Nanobody mutations at the surface of a DUF4286 family protein

The binder covers a surface formed by a helical segment, a loop and an adjoining strand of its target, a DUF4286 family protein from Pseudomonadota. All structures and binding effects described here are computed, not measured.

Target sequence: MSVAPHLLVVAVQVDPAVEKDWNDWYDKVHLPDIAGCPGFLSGARYQSVDEKGERHYLTVYELSNPDALKTSEFAKLRGWGPFVGKVTYTSRCYSRLTGEKAGS

Starting nanobody (VHH): DVQLQESGGGLVQAGGSLRLSCAASGSFSSFFDVGWWRQAPGKEREFVARIVRGGITELADSVKGRFTISIDSAENTLALQMNRLKPEDTAVYYCFADTNRQYWGQGTQVTVSS

Folding the sequences together gives this model.
Amino acid sequence: MSVAPHLLVVAVQVDPAVEKDWNDWYDKVHLPDIAGCPGFLSGARYQSVDEKGERHYLTVYELSNPDALKTSEFAKLRGWGPFVGKVTYTSRCYSRLTGEKAGS
Amino acid sequence: DVQLQESGGGLVQAGGSLRLSCAASGSFSSFFDVGWWRQAPGKEREFVARIVRGGITELADSVKGRFTISIDSAENTLALQMNRLKPEDTAVYYCFADTNRQYWGQGTQVTVSS
């Protein structure tokens, strides 16, 4: 598969008191649901720890087109469900400018 | 950034009605999810009602049949009509909007006396 033309990038921090439940829900329910929406090609989750020891999560969804974010399917499934108020997040759609593949 | 400001809270007797309003610095029609959450003393913030893109409304079971949520496009306000209020509805009510991040208002106090 070629490099995706668009990404939805979601950066999240979560209240440690609900972190395990939030990760279980995200992995088992939310990620498959969102990645299955029309125009979504894939989804993957990543984590990092900053210099203060705080954990940061990142979700990257590959999109075939930016209109994937305008479907009723996505609108119904997006959001944090029972974890609203327990997360701090931002999201942004990016369009690919250029790409380079490492050697063959 | 989006700024949200609630109004319309106050003291009301049980069985009474209040209408809350939320003004936004951006158009409510551009959000994926707009709504109301509430927090009673000593409790976690809880869902009350929301409108998702496409006009679908959802209400918490505890307020179905009593509360109605709507958007006034002309005034660009989100409203919560609260009827047949009960003492257990006493809480700070927060306006909520979601697009690329979550936005919360400062909250408005609703107190229902028995």

Numbering is sequential along each chain and follows no antibody scheme. Initially, the binder's CDR3 loop meets target Arg78, Val84 and Tyr89 to Ser91, while CDR1 meets target Phe74 and Arg78. Framework residues Trp37 and Trp104 rest on target Val84, and Glu44 pairs with target Lys86.

1. N100W replaces a CDR3 asparagine whose backbone hydrogen-bonds to that of target Ser91. Predicted binding is reduced, and the starting design stays. The variant cannot be placed reliably, so no contacts explain the result.

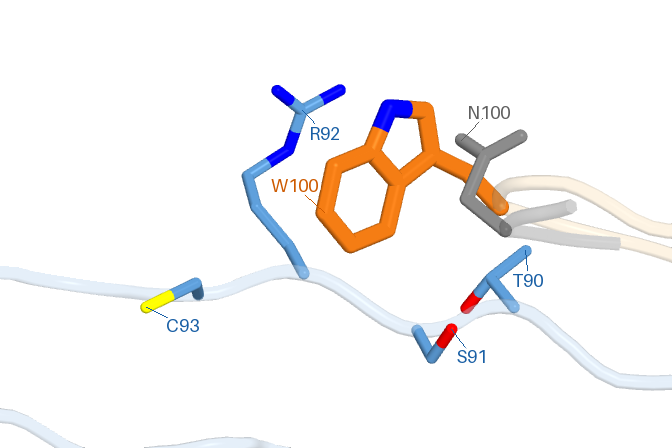
N100W beside target Thr90 to Cys93, with the old side chain gray, the new one orange and target residues blue. Dashes in these pictures mark polar contacts in a single prediction; the description keeps to bonds found in a majority of the models.

2. F32W/Q102E changes Phe32 in CDR1, which lies against target Phe74 and Arg78, and Gln102 in CDR3, against target Tyr89. The modelled interface improves, and both mutations are kept. Trp32 adds target Leu69 and Ala75, while Glu102 adds target Trp80, Val84 and a hydrogen bond to the Gly85 backbone. Broader coverage probably helps, though either mutation could be responsible.

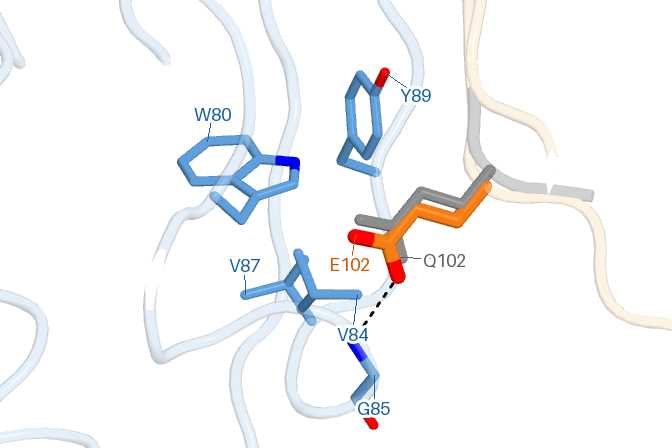
Q102E with target Trp80, Val84, Gly85 and Tyr89.

3. D33I/D98N removes two negative charges. Asp33 in CDR1 grazes target Arg78, while Asp98 in CDR3 forms a salt bridge with it and hydrogen-bonds to and rests on target Tyr89. The modelled interaction gets much weaker, and the pair is dropped. No dependable pose emerges; lost charge pairing with target Arg78 is a plausible cause.

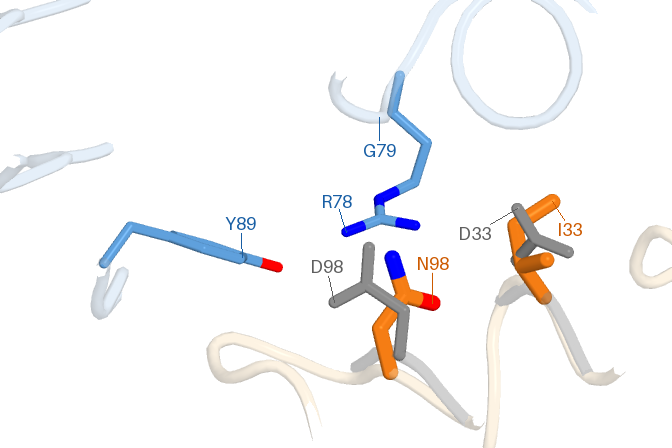
D33I/D98N overlaid on the earlier pose, near target Arg78 and Tyr89.

4. D33E/V52L/N100W alters Asp33 and CDR2 residue Val52, in marginal contact with target Arg78 and Ala75 respectively, and Asn100, bonded to target Ser91. Predicted binding is improved, and all three carry forward. The longer Glu33 forms a salt bridge with target Arg78, and Leu52 meets target Lys76. Trp100 keeps the backbone bond, adds another and covers target Leu69 and Ser91 to Cys93. The contrast with round 1 suggests that this tryptophan depends on other mutations now present.

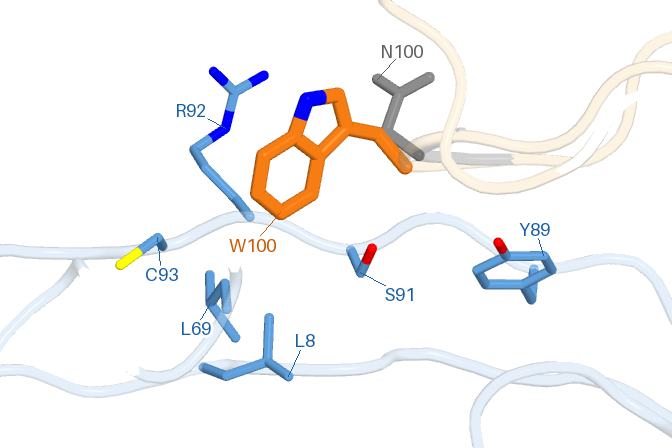
N100W with target Leu8, Leu69 and Ser91 to Cys93.

5. T99L replaces a CDR3 threonine that only brushes target Tyr89. The variant is superior by the score and becomes the best design so far. Leu99 has no consistent target contact, leaving the gain unexplained.

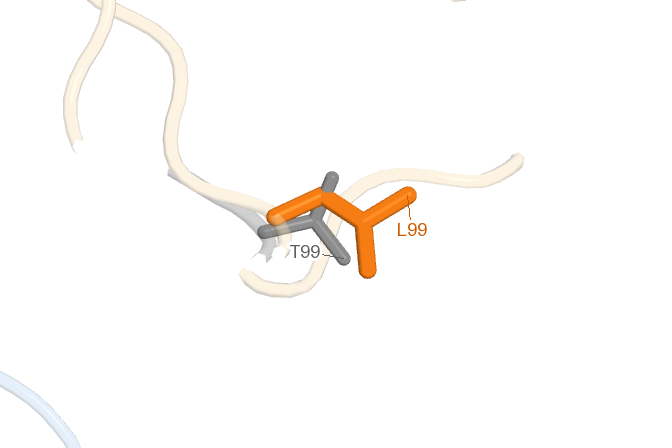
T99L, with no target residue close enough to draw.

6. F96L/D98N changes Phe96 in CDR3, which sits on target Val84, and Asp98, the partner of target Arg78 and Tyr89. The modelled interface deteriorates sharply, and neither is retained. The pose is uncertain. D98N is shared with round 3, which points to the lost charge without isolating it.

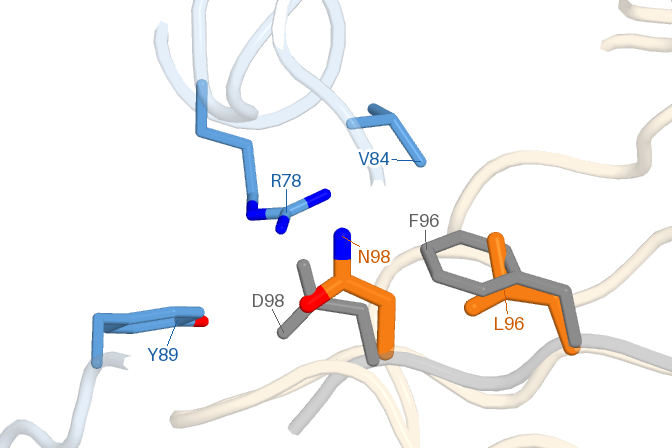
F96L/D98N overlaid on the earlier pose, near target Arg78, Val84 and Tyr89.

7. R53L replaces a CDR2 arginine that lightly touches target Leu69 and Ala75. The mutation is expected to help and is kept. Leu53 lies against target Lys70, Leu52 gains target Ala75, and Trp32 hydrogen-bonds to the backbone of target Leu69, although Glu102 loses its bond to target Gly85. Removing a positive charge near a lysine may ease repulsion and allow closer packing.

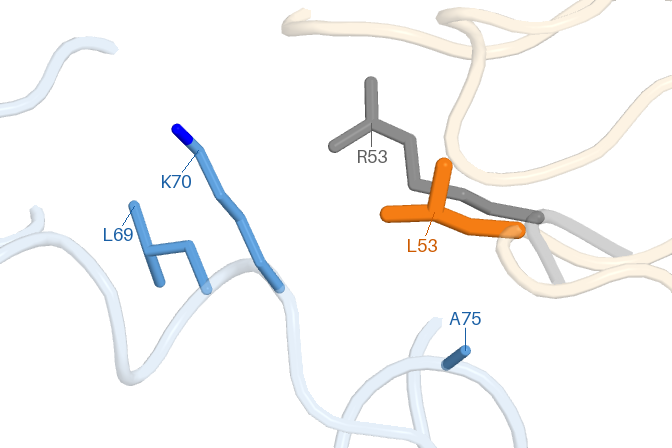
R53L with target Leu69, Lys70 and Ala75.

8. F28I/G55D alters one residue in CDR1 and one in CDR2, neither in regular contact with the target. The modelled interaction gets stronger, and both are adopted. The new residues also lack lasting contacts, but Leu53 now meets target Ala75 and binder Ile56 meets target Ser72, suggesting an indirect effect on loop position.

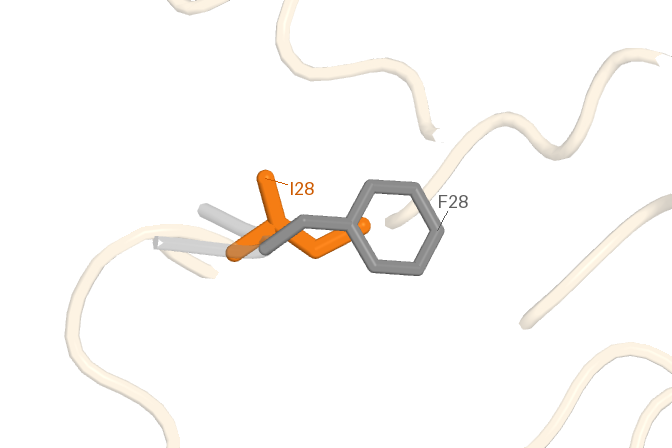
F28I, with no target residue within drawing range.

9. L53S/D98S puts serine in place of Leu53, on target Ala75, and Asp98, on target Arg78 and Tyr89. Predicted binding is greatly reduced, so the round 8 design stays. Ser53 scarcely reaches target Ala75, and Ser98 has only a hydrogen bond to target Arg78. Lost helix packing and the missing salt bridge may both contribute.

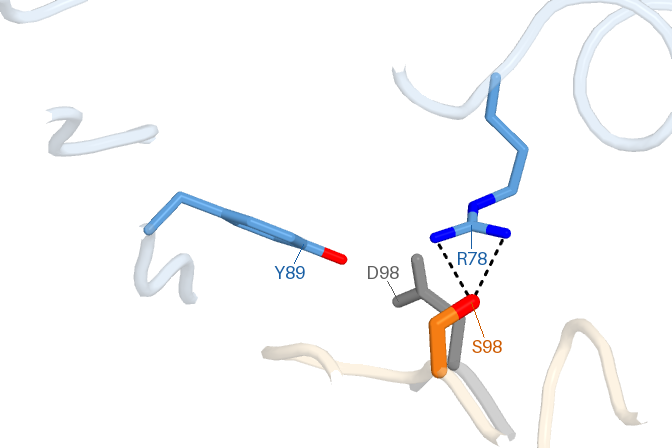
D98S with target Arg78 and Tyr89.

10. L52V/W100N reverts Leu52, on target Ala75 and Lys76, and Trp100, which now spans target Leu8, Leu69 and Ser91 to Cys93. This variant is far inferior by the score and is set aside. Val52 retains only target Ala75, and Asn100 only a backbone bond to target Ser91. The smaller side chains probably bury too little surface.

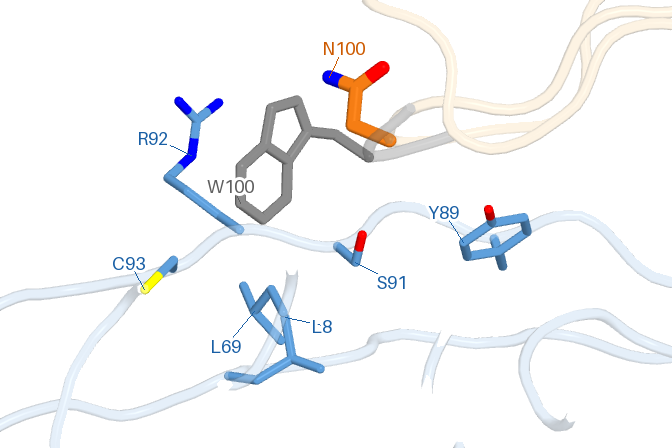
W100N with target Leu8, Leu69 and Ser91 to Cys93.

11. L53A/I56E changes two CDR2 residues, Leu53 on target Ala75 and Ile56 on target Ser72 and Lys76. The pair is expected to hurt considerably and is discarded. Both new side chains merely skim the helix, and Glu56 forms no salt bridge with target Lys76. This patch seems to prefer nonpolar bulk.

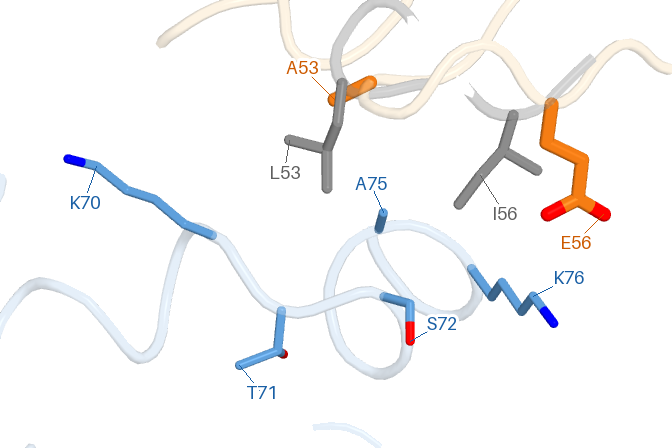
L53A/I56E with target Ser72, Ala75 and Lys76.

12. W32Y replaces the tryptophan that contacts target Leu69, Phe74 and Arg78. The modelled interface deteriorates markedly, and Trp32 stays. Tyr32 keeps those contacts and the hydrogen bond, but binder Glu33 loses its salt bridge and CDR2 packing shifts. The larger indole ring may hold neighbouring residues in place.

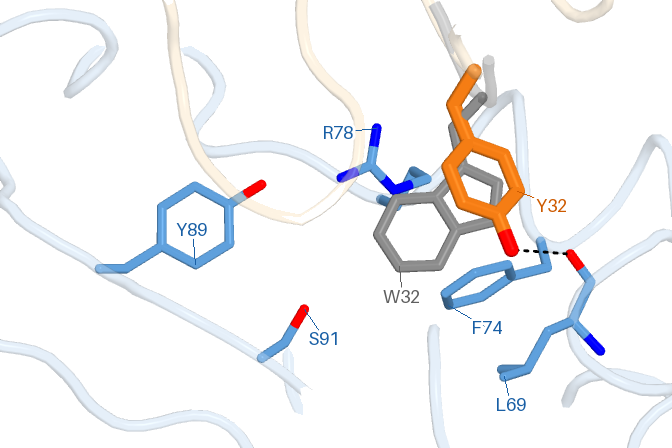
W32Y with target Leu69, Phe74 and Arg78.

13. R101I replaces a CDR3 arginine lying against target Thr90. The modelled interaction gets far weaker, and Arg101 remains. Ile101 still touches that threonine, while contacts with target Tyr89 change modestly. These differences do not explain so large a loss.

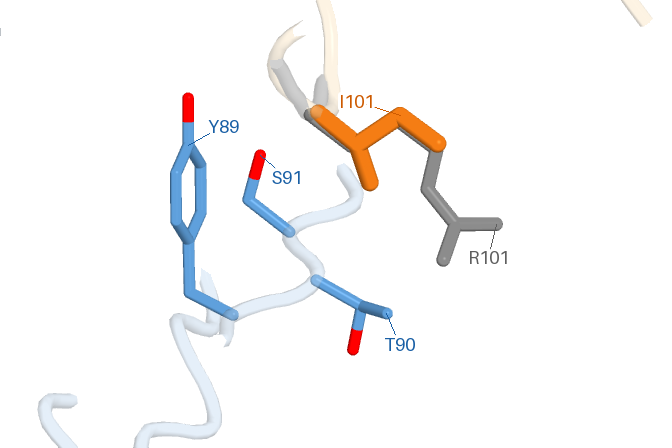
R101I with target Tyr89, Thr90 and Ser91.

14. E33D/D98E/W100E changes both acids paired with target Arg78 and the tryptophan covering target Leu8, Leu69 and Ser91 to Cys93. Predicted binding is severely reduced, and none is kept. No reliable pose is obtained. Altered acid lengths may spoil the salt bridges, and glutamate probably suits the largely nonpolar patch poorly.

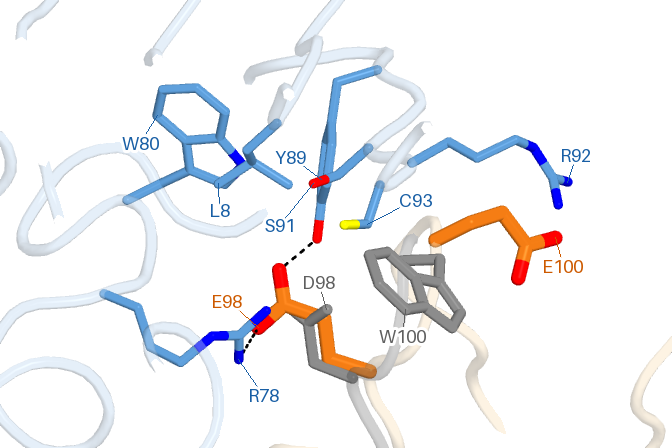
D98E/W100E with target Leu8, Arg78, Tyr89 and Cys93.

15. W100N alone removes the indole from target Leu8, Leu69 and Ser91 to Cys93. By the score, the result is far inferior to the best design so far, which keeps Trp100. Asn100 preserves one backbone bond to target Ser91 but none of the packing, implying that the ring matters greatly in this setting.

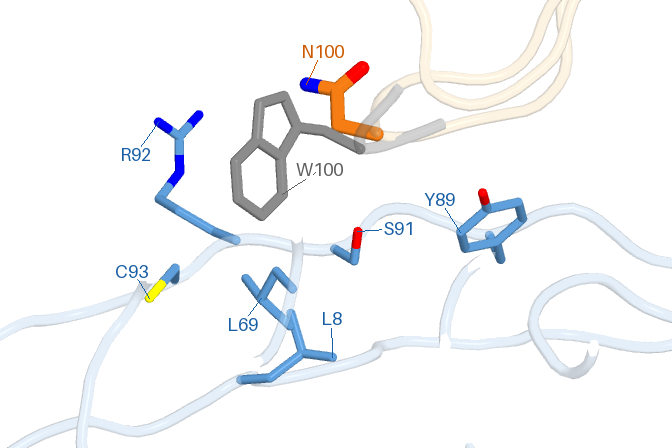
W100N beside target Leu8, Leu69, Ser91 and Cys93.

16. W32Y/E102T changes Trp32, on target Leu69, Phe74 and Arg78, and Glu102, on target Tyr89. Together they are expected to hurt substantially, and both are dropped. Tyr32 holds the same contacts, but Thr102 hardly reaches target Tyr89 and binder Asp98 loses its packing. Given round 12, W32Y could account for the loss by itself.

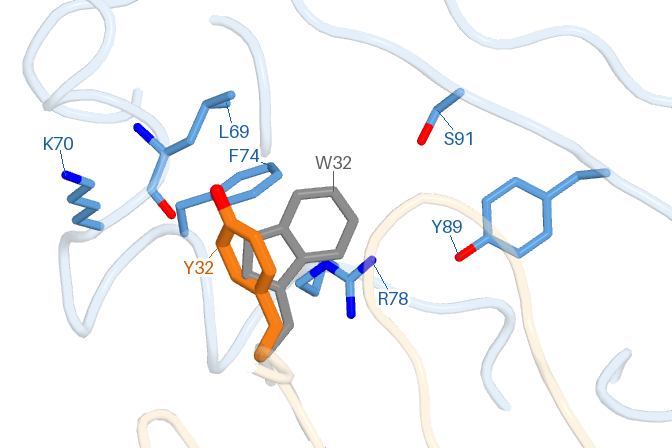
W32Y beside target Leu69, Phe74, Arg78 and Tyr89.

The best design overall comes from round 8 and carries F28I/F32W/D33E/V52L/R53L/G55D/T99L/N100W/Q102E. Its predicted binding is much improved over the start, and its interface is modelled with confidence.

Final sequence: DVQLQESGGGLVQAGGSLRLSCAASGSISSFWEVGWWRQAPGKEREFVARILLGDITELADSVKGRFTISIDSAENTLALQMNRLKPEDTAVYYCFADLWREYWGQGTQVTVSS

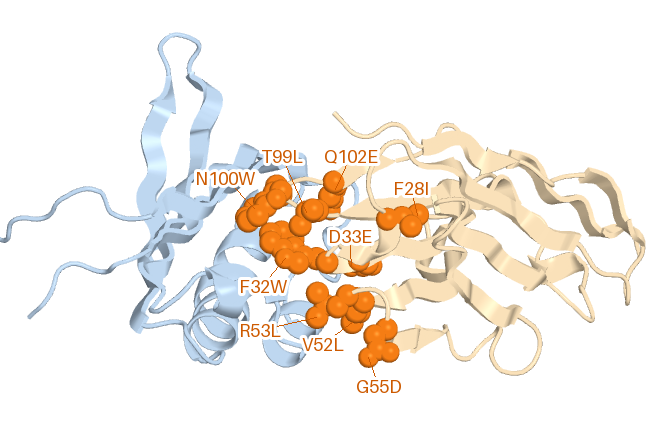
The final complex, with the target pale blue, the binder pale orange and side chains that differ from the start as orange spheres.

Against this target, the predictions favor two large aromatic side chains: binder Trp32 over target Leu69, Phe74 and Arg78, and binder Trp100 over target Leu8, Leu69 and Ser91 to Cys93. Trp100 is favored alongside the other retained mutations, but not alone in the starting design. The models also favor acids around target Arg78, supplied by binder Glu33 and Asp98, and aliphatic side chains at binder positions 52, 53 and 56 along the helix, although these were mostly tested in combination. Binder Arg101 and Glu102 line the strand, and framework Trp37 and Trp104 cover target Val84. The predictions argue against shrinking either loop tryptophan or placing isoleucine at 101, and against combinations that replace Asp98 or make the CDR2 contacts small or polar.